Side-chain preferences of a minibinder against a DUF4286 family protein

The target was a DUF4286 family protein from Odoribacteraceae, possibly a single domain of it, with this sequence: MRIIYNTSFIIDEDIETAWIGFIRKNYISVLQTNRLCEDIIFTKVSIDQPEGKTYSLQLVFNSEEQQNHFLDEWLPDIEKKIIQIFSNRYLCFSSILTEI

The site lay mainly on the target's beta strands and adjoining loops. The starting binder had 93 residues: SSEGLRIIESMFSEGGFDLEEVRKDFNSLSEEQKKELEELAIKYQKELEKIPKSNKEVEVWFSAQFKKKPPFARLRGLLTLLYVNQLAARARR

Predicted complex (target, then binder):
Amino acid sequence: MRIIYNTSFIIDEDIETAWIGFIRKNYISVLQTNRLCEDIIFTKVSIDQPEGKTYSLQLVFNSEEQQNHFLDEWLPDIEKKIIQIFSNRYLCFSSILTEI
Amino acid sequence: SSEGLRIIESMFSEGGFDLEEVRKDFNSLSEEQKKELEELAIKYQKELEKIPKSNKEVEVWFSAQFKKKPPFARLRGLLTLLYVNQLAARARR
Repeated sequence: MRIIYNTSFIIDEDIETAWIGFIRKNYISVLQTNRLCEDIIFTKVSIDQPEGKTYSLQLVFNSEEQQNHFLDEWLPDIEKKIIQIFSNRYLCFSSILTEI
Repeated sequence: SSEGLRIIESMFSEGGFDLEEVRKDFNSLSEEQKKELEELAIKYQKELEKIPKSNKEVEVWFSAQFKKKPPFARLRGLLTLLYVNQLAARARR
């Protein structure tokens, strides 16, 4: 029933504060204002590794249609803005989790 | 070398990555870097074995930005992200 779009990020340490602020303003706030998903879980992941700080952004959707709408119509512009500002200062990896 | 590398290839394959590209990057590493990455993969696999495997389906996309980092940082970072995503998948029951 629920579908989760999970994105994990590794962020260079020296851009952490700027990156968090950007994500809250230009990703999370956009989702909330436009009611694009059912829930948002934004967390710092406690993992020890030298490439930087690890974060998780999980977006909860009630249907494939709701998720595909976000992924097709909103995400590309958001990602373009992240890349324009933070370029090679992060890695990210996304996955889709479907409740069985 | 075979256990660690098999785990790396399994995790990257499950993540939807092109194994030819992964092998090319891995083979470009020093022997010390290869050993460190293999040991990390073994550590992550042992940690994941402590958590019951979920029946959840996982589809994967990866960042356009991974090619801008040096091969070792890219492989270690992506291996860590694959691990973190597996933790999230197994925690979401």

All structures and outcomes here were computed, and none was tested experimentally. Mutations always refer to the binder.

Round 1 tested p.Trp61Arg in the binder's strand, where tryptophan made a backbone hydrogen bond to target Ser94 and lay against it and Ile96. The variant was predicted to bind better and was kept. Arginine only grazed Ser94, while binder Ala73 and Thr80 gained contacts with target Glu51 and Ile47, respectively. The local contacts did not explain the gain.

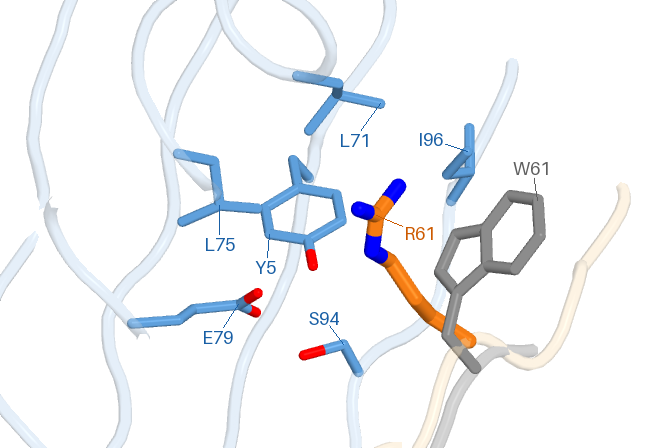
The p.Trp61Arg site, with the old side chain in gray, the new one in orange and target residues, including Ser94 and Ile96, in blue. Dashes in these pictures mark polar contacts in a single prediction; the text goes by what most predictions agree on, which may be fewer bonds.

Round 2 introduced p.Phe17Tyr + p.Lys56Val, changing a loop residue that touched target Phe93 and a strand residue that touched target Glu99. The modelled interface improved, and both were carried forward. Tyrosine stayed on Phe93, valine met target Leu97, and binder Asn55 gained a backbone hydrogen bond to target Ile100. Valine's preference for strands may have helped extend the pairing, although this round did not separate the mutations.

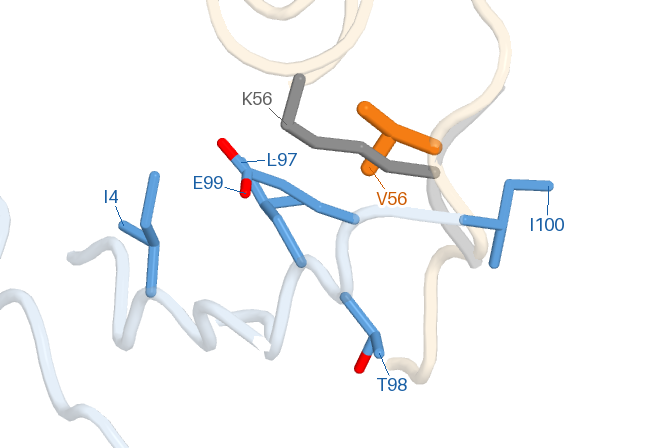
The p.Lys56Val mutation beside target Leu97, Glu99 and Ile100.

In round 3, p.Lys69Leu replaced a loop lysine that formed a salt bridge with target Asp12. It was computed to be strongly unfavorable and was dropped. Leucine reached target Leu91, but the binder shifted, and its Tyr17 and Val60 lost target Phe93. The charge pair probably helped position the binder in a way that hydrophobic contact could not.

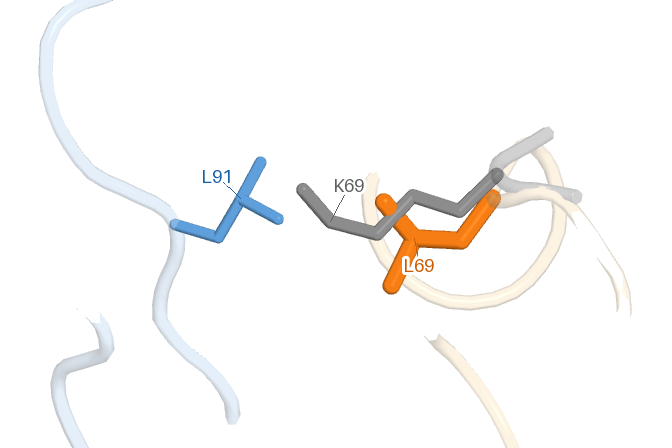
The p.Lys69Leu mutation near target Leu91, with the old binder superimposed on the new pose.

Round 4 tried p.Glu57Tyr at a strand position that paired with the backbone of target Thr98 and touched Ile100. Predicted binding was essentially unchanged, so glutamate stayed. Tyrosine lost the Ile100 contact but preserved the backbone bond, which needs no particular side chain.

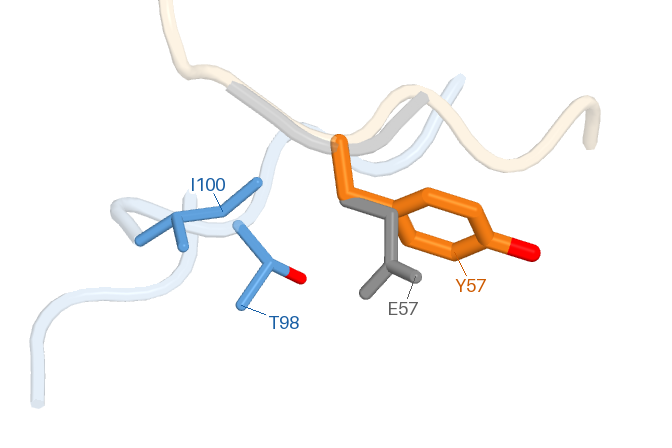
The p.Glu57Tyr mutation with target Thr98 and Ile100.

Round 5 made p.Gln65Asn in helix 4, where glutamine contacted target Tyr90, Leu91 and Cys92 and hydrogen-bonded to the Cys92 backbone. The change was computed to be neutral and was not adopted. The shorter amide only brushed Cys92, suggesting that the glutamine's contacts contributed little.

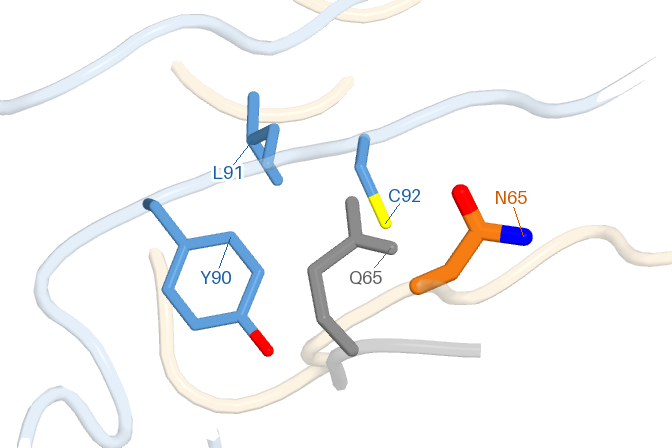
Target Tyr90, Leu91 and Cys92 around p.Gln65Asn.

In round 6, p.Asn85Leu altered a helix 5 residue that hydrogen-bonded to target Asn6 and Ser95 and rested against Phe93. This variant was predicted to bind far worse than the best design so far and was discarded. Leucine touched Phe93 and Ser95 but could form neither hydrogen bond. Being similar in size to asparagine, it probably covered polar target groups while leaving them without partners.

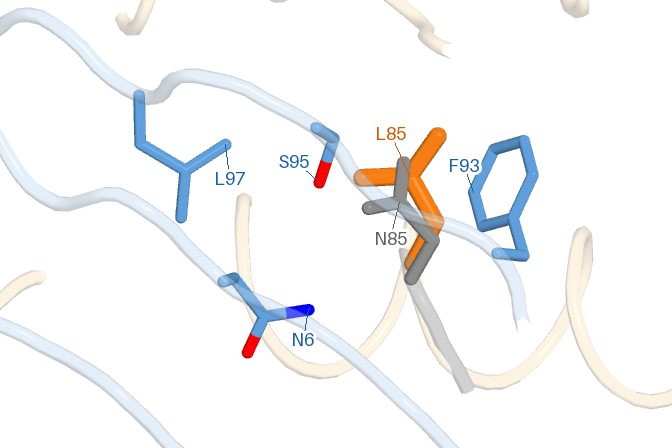
The p.Asn85Leu mutation facing target Asn6, Phe93 and Ser95.

Round 7 placed p.Ala73Pro in helix 5, where alanine made only marginal contact with target Glu51. The modelled interface was about as good as before, and alanine was retained. Proline met Glu51 more fully, while gains and losses elsewhere, around target Leu91, may have offset one another.

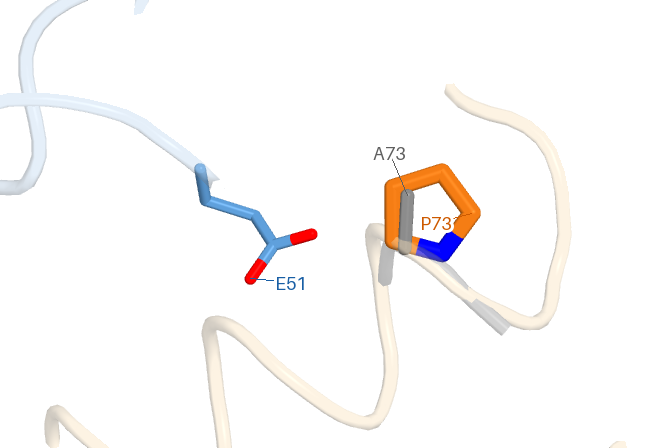
The p.Ala73Pro mutation next to target Glu51.

Round 8 tested p.Arg92Val near the binder's C terminus. Arginine touched target Ile4 and formed a salt bridge with Glu99, but also sat near the like charge of target Arg2. The mutation was predicted to stabilize the complex and was kept. Valine held on to Ile4, and binder Ala64 gained a backbone hydrogen bond to target Cys92. Relief of charge repulsion may have outweighed the lost salt bridge.

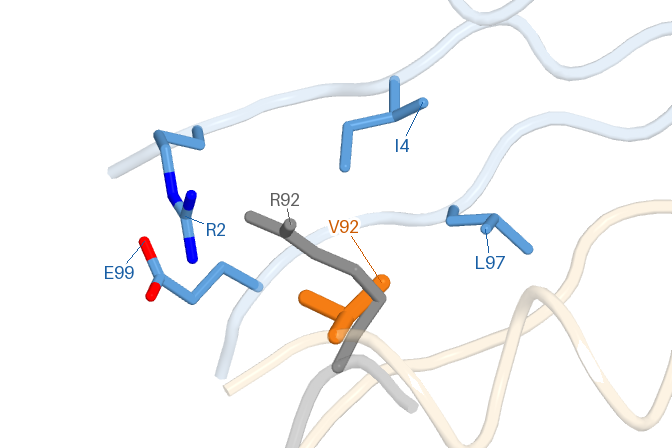
Target Arg2, Ile4 and Glu99 around p.Arg92Val.

Round 9 combined p.Gly15Tyr + p.Ala64Val. The glycine, in helix 1, scarcely reached target Phe93; the alanine, in helix 4, touched target Tyr90 and bonded to the Cys92 backbone. The modelled interface deteriorated, and neither was retained. Tyrosine lay against Phe93, and valine kept the backbone bond while trading its Tyr90 contact for Cys92. These contacts did not explain the decline, though crowding by tyrosine or valine's poor fit to helices might have contributed.

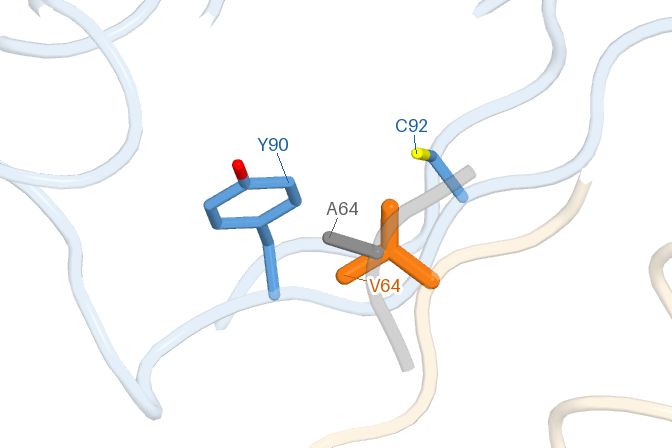
The p.Ala64Val mutation with target Tyr90 and Cys92.

Round 10 brought p.Val60Pro + p.Lys68Ser, at a strand residue touching target Phe93 and a helix 4 residue touching target Asn88. The pair was computed to be favorable and entered the best design so far. Both new residues kept those partners, although binder Ala64 lost its backbone bond to target Cys92. The contacts offered no clear reason for the gain. Proline might have stiffened the backbone usefully, but neither mutation was tested alone.

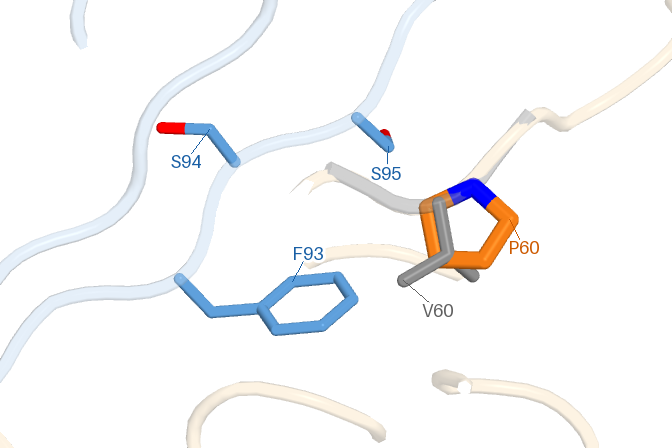
The p.Val60Pro mutation beside target Phe93, Ser94 and Ser95.

In round 11, p.Leu81Gln changed a helix 5 leucine nestled among target Ser8, Phe9, Ile10, Leu91, Cys92 and Phe93. It was predicted to destabilize the complex severely and was rejected. Glutamine kept most of those neighbors and hydrogen-bonded to the backbones of Ser8 and Leu91. Those bonds probably could not repay the cost of taking an amide out of water and into a largely hydrophobic pocket.

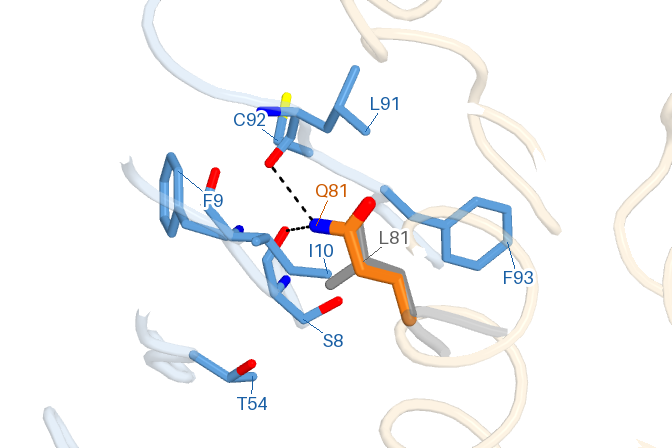
The p.Leu81Gln mutation among target Ser8, Ile10, Leu91 and Phe93.

Round 12 tried p.Glu57Gln at the strand residue paired with target Thr98. Predicted binding held level, and glutamate remained. The backbone bond persisted, as it had with tyrosine, suggesting that a negative charge was unnecessary here.

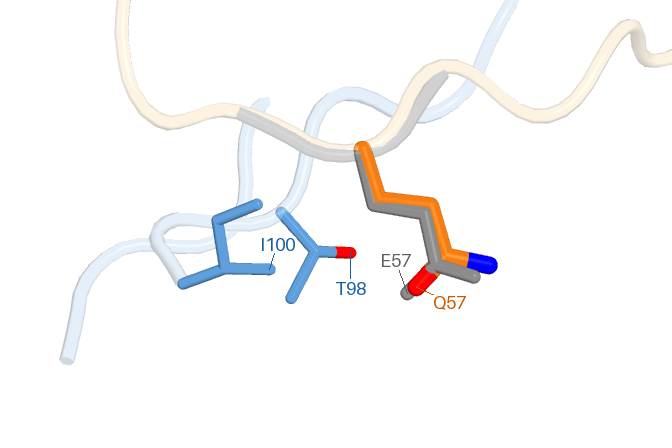
Target Thr98 and Ile100 alongside p.Glu57Gln.

Round 13 repeated p.Gln65Asn, with the helix 4 glutamine now touching target Ile83, Tyr90 and Cys92. The computed effect was again negligible, and the mutation was left out. Asparagine only skimmed target Leu91 and Cys92, further evidence that the longer side chain was dispensable.

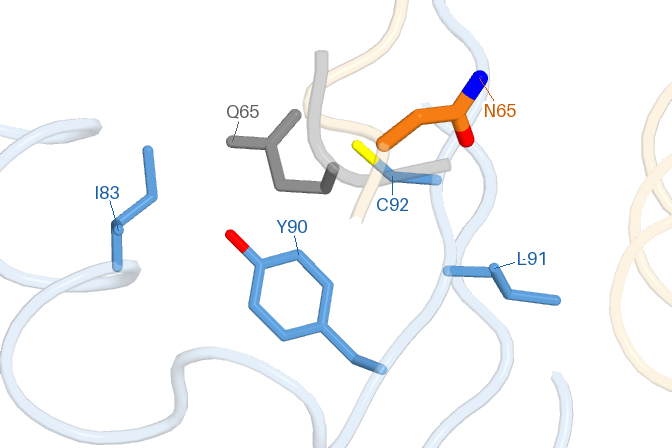
The p.Gln65Asn mutation near target Ile83, Tyr90, Leu91 and Cys92.

Round 14 made p.Val56Asn + p.Val58Thr in the binder's strand, where Val56 lightly touched target Thr98 and Ile100, and Val58 rested on target Leu97. The modelled interface deteriorated sharply, so both valines stayed. Asparagine contacted Thr98 and hydrogen-bonded to the Ile100 backbone, and threonine remained on Leu97, but binder Asn55 lost its backbone bond to Ile100. Frayed strand pairing or poorer hydrophobic cover for Leu97 could have been responsible; each mutation's share was unknown.

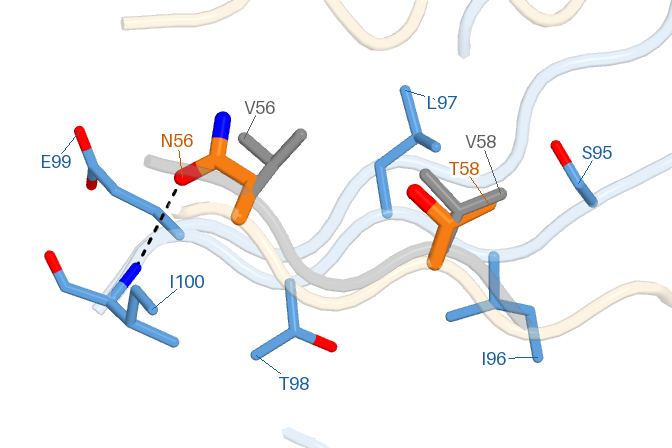
The p.Val56Asn + p.Val58Thr pair along target Leu97, Thr98 and Ile100.

In round 15, p.Phe62Pro replaced a loop residue just past the strand that had no consistent contact with the target. The variant was predicted to bind better and became the best design so far. Proline settled against target Phe93, and binder Gln65 gained a hydrogen bond to the backbone of target Ser87. The proline ring probably added nonpolar contact while restraining the loop.

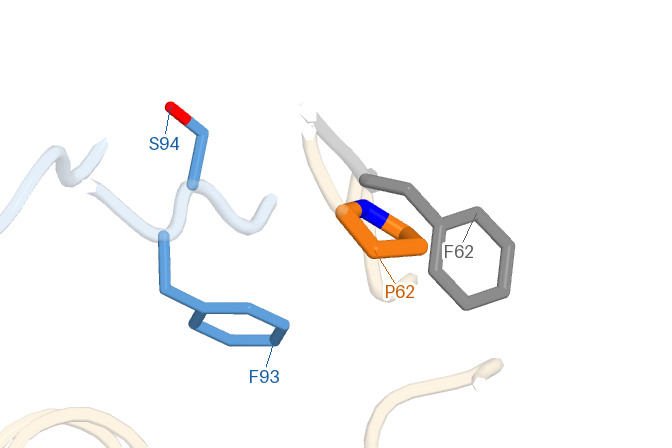
The p.Phe62Pro mutation with target Phe93 and Ser94.

Round 16 tested p.Leu81Glu, at the leucine seated between target Ser8 to Ile10 and Leu91 to Phe93. It was computed to be highly unfavorable and was discarded. Of those neighbors, glutamate retained only Phe93, and binder Tyr17, Tyr44 and Val56 also lost target contacts. As with glutamine, the likely problem was a polar group, here a charged one, in a place suited to hydrocarbon.

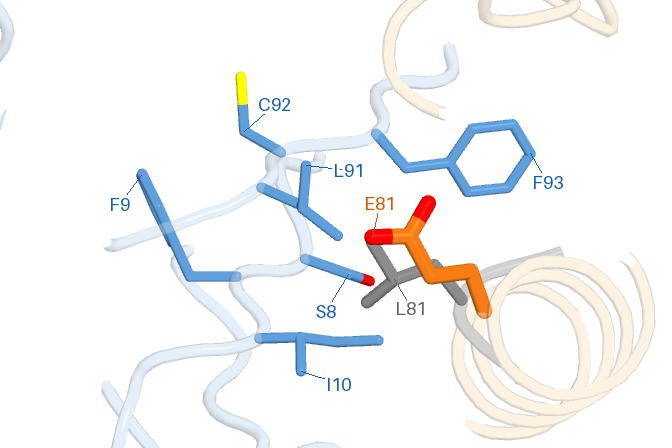
Target Ser8, Phe9, Ile10, Leu91, Cys92 and Phe93 around p.Leu81Glu.

Round 17 applied p.Tyr17Phe, restoring the original loop residue where tyrosine touched target Phe93. Predicted binding was about the same, and tyrosine stayed. Phenylalanine made the same contact, so the hydroxyl seemed unimportant. This hinted that p.Lys56Val drove the gain in round 2, although the surrounding design had since changed.

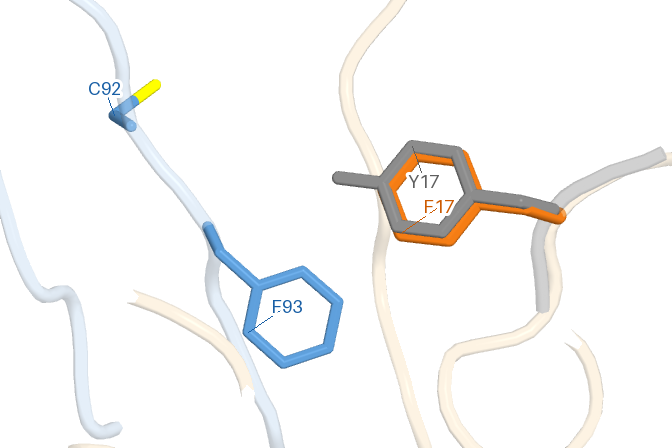
The p.Tyr17Phe mutation near target Cys92 and Phe93.

Round 18 introduced p.Leu82Ser + p.Val84Tyr in helix 5, where leucine contacted target Phe93 and valine contacted target Val45. The pair was predicted to destabilize the complex greatly and was dropped. Serine hardly reached Phe93, while tyrosine touched target Val45 and Thr54 and hydrogen-bonded to Gln49. Binder Tyr44 and Thr80 both lost target Ile47. Reduced cover for Phe93, disruption by the bulky tyrosine, or both could have accounted for the result.

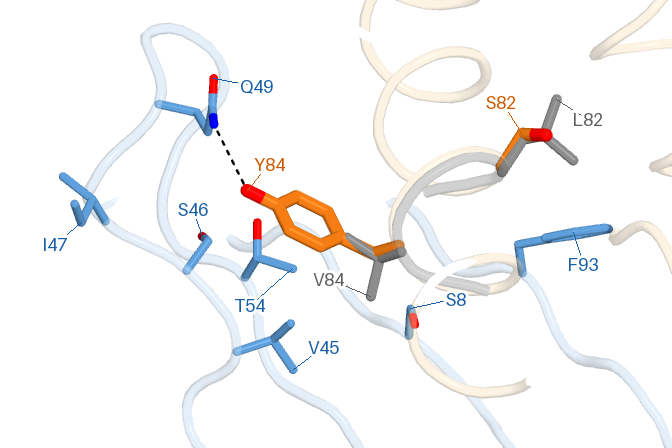
The p.Leu82Ser + p.Val84Tyr pair with target Val45, Ile47, Gln49, Thr54 and Phe93.

Round 19 tested p.Arg74Ile in helix 5, where arginine made glancing contact with target Leu91. The change was computed to be neutral and was not kept. Isoleucine engaged Leu91 no more closely, suggesting a position peripheral to the interface.

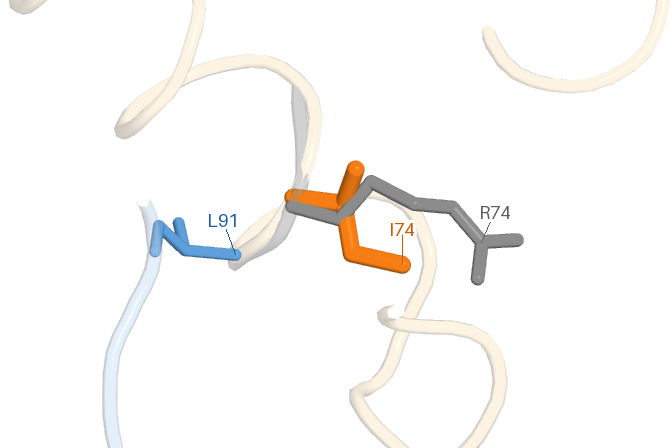
The p.Arg74Ile mutation beside target Leu91.

The best design overall came from round 15 and carried p.Phe17Tyr + p.Lys56Val + p.Val60Pro + p.Trp61Arg + p.Phe62Pro + p.Lys68Ser + p.Arg92Val. It was predicted to bind far better than the start, with a confidently modelled interface. Its sequence was: SSEGLRIIESMFSEGGYDLEEVRKDFNSLSEEQKKELEELAIKYQKELEKIPKSNVEVEPRPSAQFKSKPPFARLRGLLTLLYVNQLAARAVR

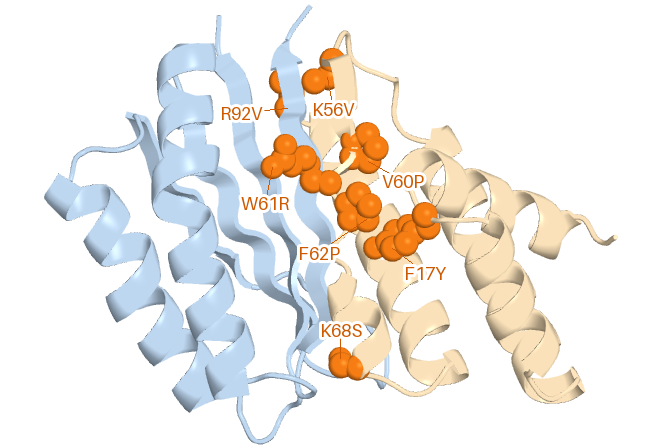
The whole final complex, with the target in pale blue, the binder in pale orange and side chains that differ from the start as orange spheres.

The predictions favored a binder that paired a strand with target Ser94 to Ile100 and laid a helix across the neighboring surface. The clearest preferences were for hydrophobic leucine at binder position 81, asparagine at 85 to hydrogen-bond with target Asn6 and Ser95, and lysine at 69 opposite target Asp12. Target Phe93 was a hub, surrounded by binder Tyr17, Pro60, Pro62, Leu81 and Leu82. Single mutations also favored arginine at binder position 61, proline at 62 and valine at 92, while paired mutations supported, less directly, valines at 56, 58 and 84 and leucine at 82.

Binder positions 57, 65, 73 and 74 tolerated the substitutions tried, and 17 accepted either phenylalanine or tyrosine. The predictions argued against polar or charged groups at 81, against trading the polar interactions at 69 or 85 for hydrophobic contact, against making 56 and 58 polar together, and probably against positive charge beside target Arg2.